The target is a C_GCAxxG_C_C family redox protein from Bacillota.

Target sequence: MTIEQSIRAQKAKENFNSGYNCSQSVLLAYEDYLQAKGLEPKTVLRMASPMGGGISRLREVCGAVSALCLLIGLTDGYDTPDDEKKKALYSKVQELVLQFQDCKGSIICRELLGLEQKHDQPTPSKRTKEYYAERPCADLCATAAAIFEENYHQELPKVPET

Starting binder sequence: QSLKARKKYYRKKYLKRFKAKEKQLKAEFKKKGIKSHKLFMREREKILEKVTKQREKKLAELQ

Folding the sequences together gives this model.
């Protein structure tokens, strides 16, 4: 499945272009899945909001990658001390996150954006036409969403046929 | 040994190649005094596309 063929990837890109941060954009592309798992989407968006900007503009782990991890955890997460379950989850996370790394050359926000500074000020960037034209963030969101869809499509709610 | 292990090895190899070329690009821009972030990201994307094609070609040969 290519990014162009992924409905989830296109939705994530649209969400980012509407003003959501990278983490929220990916998670909101799976709103139906969140609901199917009994989660309130707005609660999930609030919990995910600090992860934008590579952890609130510290420019560390990409928010799209963080959202991918949350979706993997929602599906295959462990909730008790259990080394076997821990190993299985970490293996799955590595498999999918390394696919993102292969596609984009990094999982770190500052590297993906080509920034010199390690930490930016908390002030949000303006969402101008130049912002969207110069930054790969919409594509990063699409990539993370496509990776989850390809690997978990059988777990997702079925979309009504046209 | 295994197809999985060989694919993992080459994926890591090509990531290192991309990182090295990205570092060279940064050094070249600094040496030439080029300050355009937009141009840097454009050139970075070209490198990523080229390395990706090389990686996918090599992975296909392992089949």
């Amino acid at each position: 499945m290519t990014i162009e063929q992924s409905i989830r990837a296109q939705k994530a890109k649209e969400n980012f272009n509407s003003g959501y941060n990278c983490s929220q954009s990916v998670l909101l592309a799976y709103e139906d899945y969140l609901q199917a798992k009994g989660l309130e989407p707005k609660t999930v968006l609030r919990m995910a909001s600090p992860m934008g900007g590579g952890i609130s503009r510290l420019r560390e782990v990409c928010g799209a990658v963080s959202a991918l991890c949350l979706l993997i955890g929602l599906t295959d997460g462990y909730d008790t001390p259990d080394d076997e379950k821990k190993k299985a989850l970490y293996s799955k996370v590595q498999e999918l996150v390394l696919q993102f790394q292969d596609c984009k050359g990094s999982i770190i926000c500052r590297e993906l954006l080509g920034l010199e500074q390690k930490h930016d000020q908390p002030t949000p960037s303006k969402r101008t036409k130049e912002y969207y034209a110069e930054r790969p963030c919409a594509d990063l969101c699409a990539t993370a969403a496509a990776i989850f869809e390809e690997n978990y499509h059988q777990e997702l709610p079925k979309v009504p046929e046209t | 040994q295994s197809l999985k292990a060989r694919k993992k090895y080459y994926r890591k190899k090509y990531l290192k190649r991309f990182k090295a070329k990205e570092k060279q690009l940064k050094a070249e821009f600094k040496k030439k005094g080029i300050k355009s972030h937009k141009l840097f990201m454009r050139e970075r994307e070209k490198i990523l596309e080229k390395v990706t094609k090389q990686r996918e070609k090599k992975l296909a040969e392992l089949q």

All structures and binding outcomes described here are computed predictions, not measurements.

## Round 1: Leu15His

In the binder's first helix, Leu15 rests against the target's Gln101 and Gly105. What does Leu15His do?

Result: The variant is predicted to bind better and becomes the template. His15 keeps only the Gln101 contact, and binder Lys19 loses its hydrogen bond to the Gly105 backbone. A polar ring may suit the glutamine, but the contacts do not explain the gain.

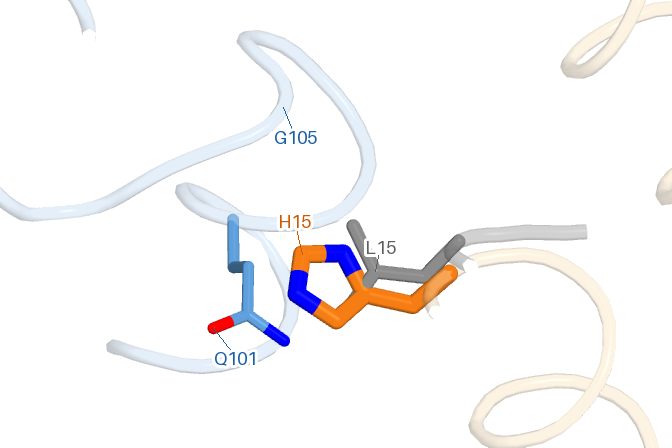
Leu15His beside target Gln101 and Gly105, with the old side chain gray, the new one orange and target residues blue. Throughout, dashed lines are the polar contacts of just the one model drawn; the text counts only contacts that most of the models share.

## Round 2: Phe18Ile

Phe18, also in the first helix, lies against Gly105 in a target loop. How does Phe18Ile fare?

Result: Predicted binding is worse. Ile18 still reaches Gly105, but a branched side chain probably covers the glycine's exposed backbone less well than a flat ring.

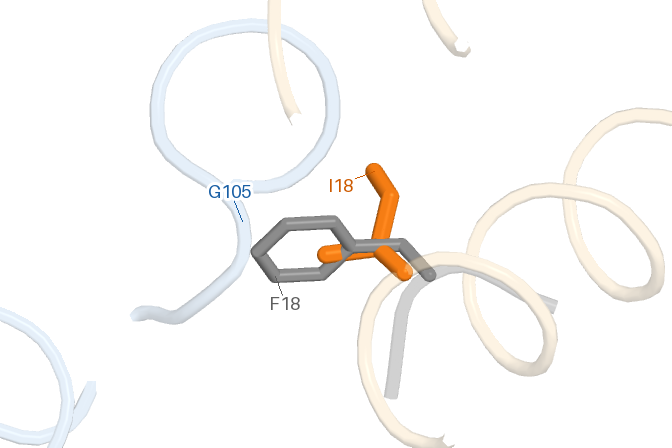
Phe18Ile with target Gly105.

## Round 3: His37Asn

In the template, His37 of the second helix only grazes the target's Gly114. What follows from His37Asn?

Result: This design is predicted to bind better and takes over as the template. Asn37 hydrogen-bonds to the backbone of target Leu113, as His37 does in the starting design. The compact amide may hold that bond more readily.

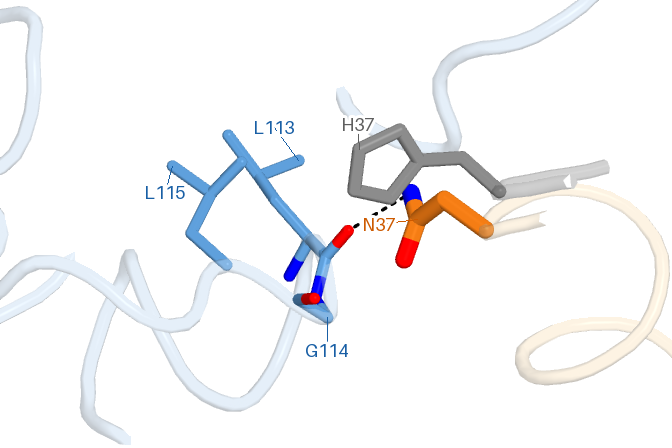
His37Asn near target Leu113, Gly114 and Leu115.

## Round 4: Phe18Glu

What happens when Phe18Glu puts an acid in place of the binder's ring over target Gly105?

Result: The variant is predicted to bind far worse, and no reliable bound arrangement emerges. Glutamate likely gives up the ring's broad contact while bringing charge to a poorly suited spot.

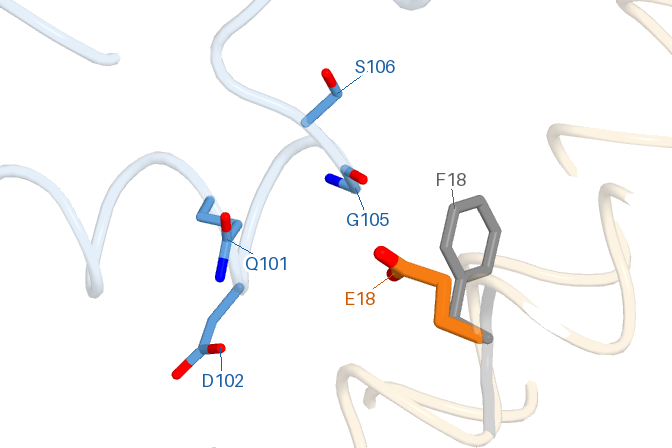
Phe18Glu laid onto the template's pose, with target Gln101, Asp102, Gly105 and Ser106.

## Round 5: Arg44Met

Arg44, in the second helix, hydrogen-bonds to the backbone of target Lys104. What is the effect of Arg44Met?

Result: Binding is predicted to be far worse, with the binder's placement uncertain. Methionine is long and flexible but cannot donate that hydrogen bond, a plausible cause.

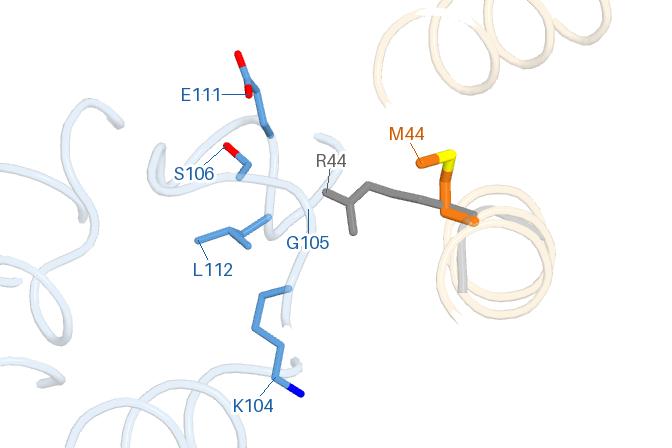
Arg44Met laid onto the template's pose, with target Lys104, Gly105, Ser106, Glu111 and Leu112.

## Round 6: Met41Leu

The binder's Met41 sits against target Leu113. Does Met41Leu change anything?

Result: Predicted binding is about the same, so the template keeps methionine. Leu41 also meets Leu113, and binder Lys26 gains a hydrogen bond to the target's Gly114 backbone. Either hydrophobic side chain seems to serve.

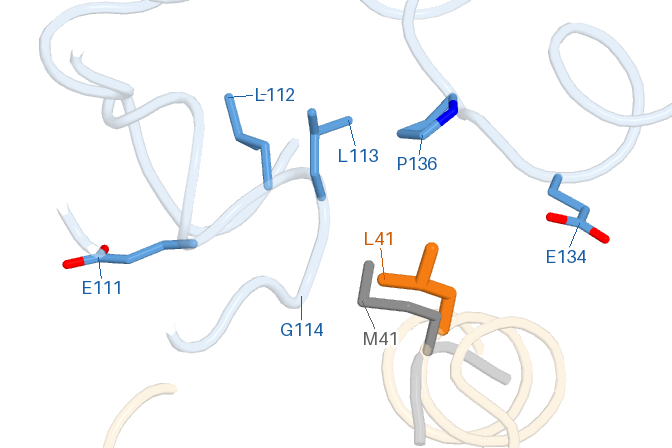
Met41Leu among target Glu111, Leu112, Leu113, Gly114, Glu134 and Pro136.

## Round 7: Leu48Thr

Further along the second helix, Leu48 leans on target Lys104. How does Leu48Thr turn out?

Result: It is predicted to bind far worse, without a dependable pose. Shorter and more polar, threonine is probably a poor partner for the lysine's hydrocarbon stem.

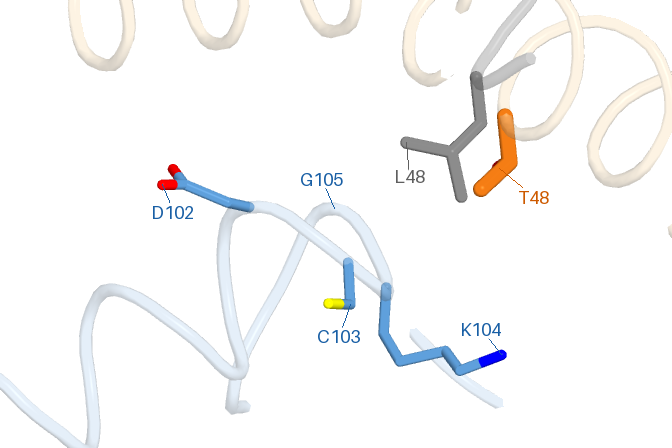
Leu48Thr near target Asp102, Cys103, Lys104 and Gly105.

## Round 8: Phe18Ala

Phe18Ala trims the binder side chain covering target Gly105 to a methyl group. What comes of it?

Result: The prediction is far worse binding and no trustworthy placement. Together with isoleucine and glutamate, this suggests that the site needs a broad nonpolar surface.

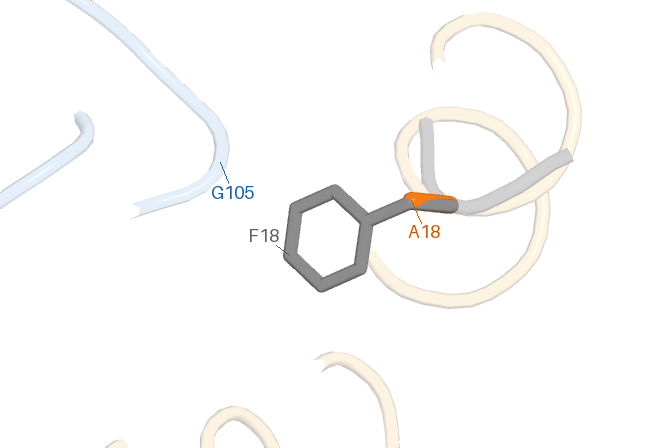
Phe18Ala with target Gly105.

## Round 9: Arg44Tyr

What does Arg44Tyr do at the binder position that bonds to the target's Lys104 backbone?

Result: This variant is predicted to bind far worse, and its position on the target is unresolved. Tyrosine can donate a hydrogen bond, but its rigid, neutral ring likely cannot reproduce arginine's geometry or charge.

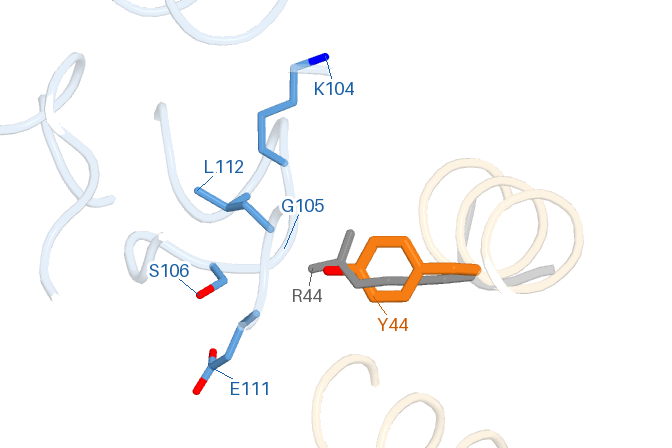
Arg44Tyr laid onto the template's pose, with target Lys104, Gly105, Ser106, Glu111 and Leu112.

## Round 10: Asn37Ile

The template's Asn37 hydrogen-bonds to the backbone of target Leu113. How does Asn37Ile compare?

Result: Far worse binding is predicted. Ile37 merely brushes the target's Leu113 and Leu115, and such light contact apparently cannot replace the hydrogen bond.

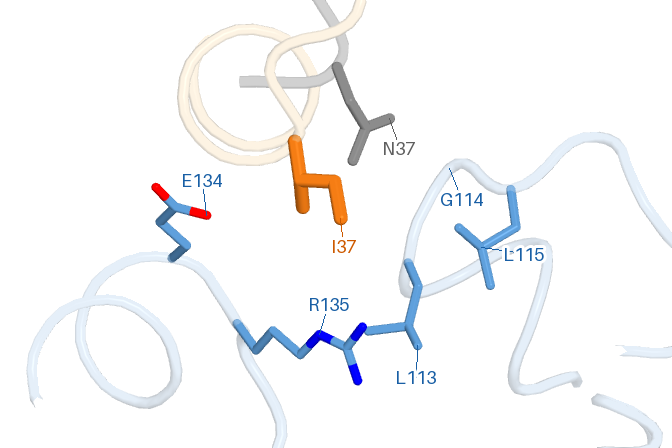
Asn37Ile near target Leu113, Gly114, Leu115, Glu134 and Arg135.

## Round 11: Arg44Ile

Arg44Ile places a branched hydrocarbon where the binder's arginine bonds to the target's Lys104 backbone. What is the outcome?

Result: The design is predicted to bind far worse, with no convincing bound pose. All three replacements lack arginine's charged, hydrogen-donating tip, which is probably what matters, so Arg44 stays.

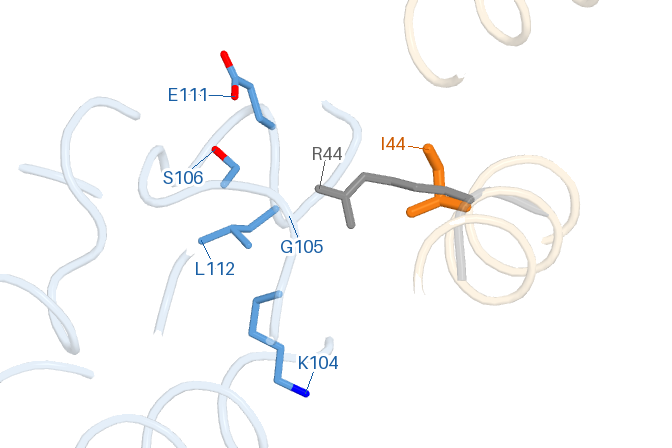
Arg44Ile laid onto the template's pose, with target Lys104, Gly105, Ser106, Glu111 and Leu112.

## Round 12: Leu59Trp

Leu59, near the end of the second helix, has no consistent contact with the target. What does Leu59Trp bring?

Result: Predicted binding is better, and the substitution joins the template. Trp59 lightly touches target Asp102, while binder Arg11 gains contact with target Leu98. The large ring may help settle this edge of the interface, though its own contact is too faint to explain much.

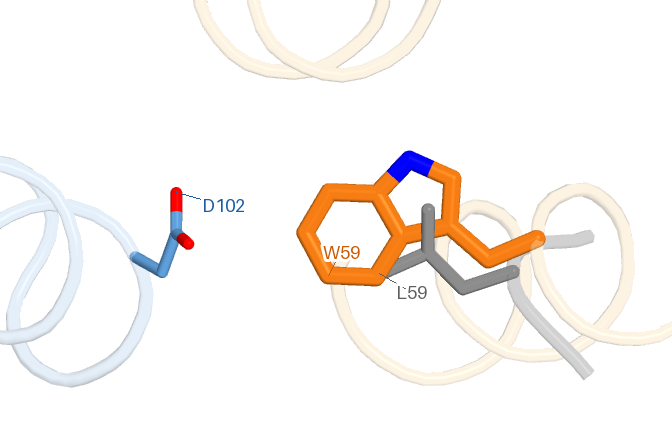
Leu59Trp with target Asp102.

## Round 13: Met41Ser

What happens when Met41Ser puts a small polar residue in place of the binder methionine lying against target Leu113?

Result: The variant is predicted to bind worse. Ser41 leaves Leu113 and only skims target Glu134, and binder Asn37 loses its bond to the Leu113 backbone. Hydrophobic bulk at position 41 may therefore support that neighboring bond.

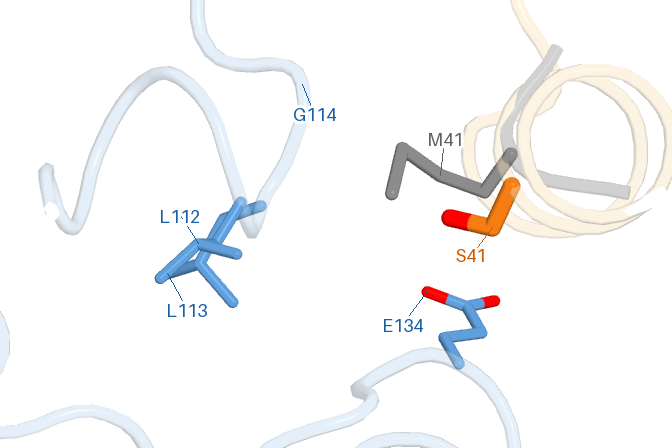
Met41Ser near target Leu112, Leu113, Gly114 and Glu134.

## Round 14: Leu48Val

Leu48Val shortens the binder side chain resting on target Lys104 while keeping it nonpolar. How does it fare?

Result: Binding is predicted to be worse, although Val48 keeps that contact and binder Thr52 gains a hydrogen bond to the target's Asp102 backbone. Valine loses less than similarly shaped threonine, suggesting that both reach and nonpolar character count.

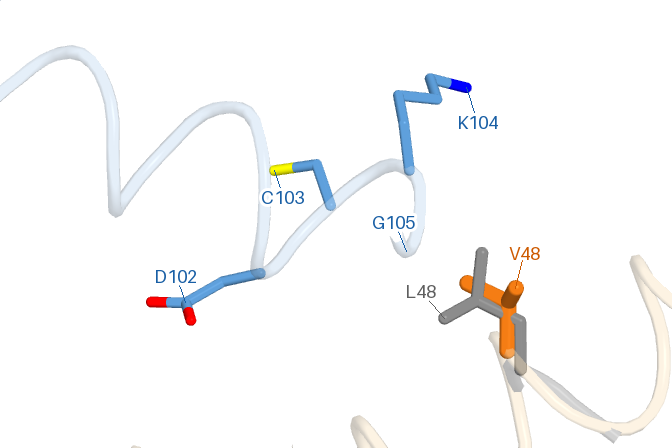
Leu48Val near target Asp102, Cys103, Lys104 and Gly105.

## Round 15: Asn37Asp

Asn37Asp swaps the binder amide bonded to the target's Leu113 backbone for an acid of similar shape. What follows?

Result: It is predicted to bind worse. The bond disappears, and Asp37 makes only glancing contact with target Gly114 and Leu115. Asparagine likely donates to a backbone carbonyl, which charged aspartate cannot do.

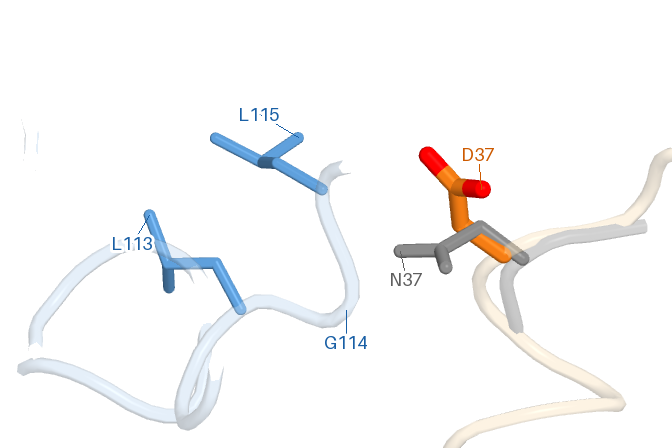
Asn37Asp near target Leu113, Gly114 and Leu115.

## Round 16: Lys57Ala

Lys57, in the second helix, makes no lasting contact with the target. What does Lys57Ala do?

Result: Predicted binding is essentially unchanged, and the template keeps lysine. Ala57 also stays clear of the target, which probably explains the indifference.

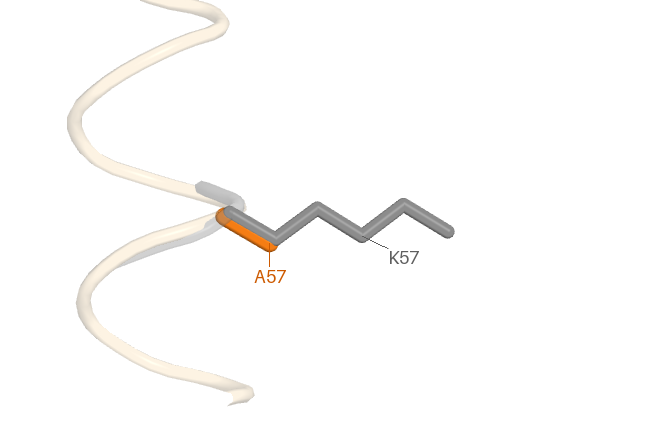
Lys57Ala, with no target residue close enough to be drawn.

## What the target asks of a binder

The best design carries Leu15His, His37Asn and Leu59Trp. It is predicted to bind far better than the starting design, with a confidently modelled interface.

Final binder sequence: QSLKARKKYYRKKYHKRFKAKEKQLKAEFKKKGIKSNKLFMREREKILEKVTKQREKKWAELQ

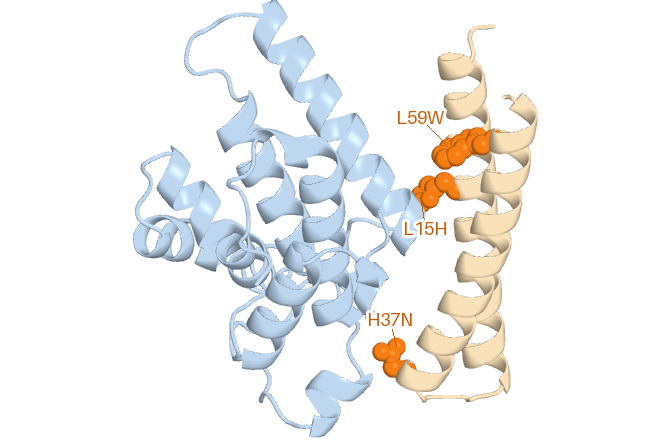
The final complex, with the target pale blue, the binder pale orange and side chains that differ from the start as orange spheres.

The predictions favor a binder that pairs hydrogen bonds to the target's backbone with nonpolar contacts close by. Around target Lys104 and Gly105, they favor a flat aromatic ring at binder position 18, arginine at 44 and leucine's reach at 48. At target Leu113, they favor asparagine's amide at 37 and a sizeable hydrophobic residue, methionine or leucine, at 41. Histidine at 15 and tryptophan at 59 are preferred to leucine, for less certain reasons.

Other contacts in the final model go untested by substitution. Binder Arg11 and Lys19 form salt bridges with target Asp102 and Glu111, respectively. Binder Arg55 lies against Asp102, while binder Phe40 touches target Gly114 and binder Lys26 bonds to its backbone.

The predictions argue against acids at binder positions 18 and 37, smaller side chains at 18 and 48, serine at 41, and giving up the hydrogen-bonding groups of Asn37 or Arg44.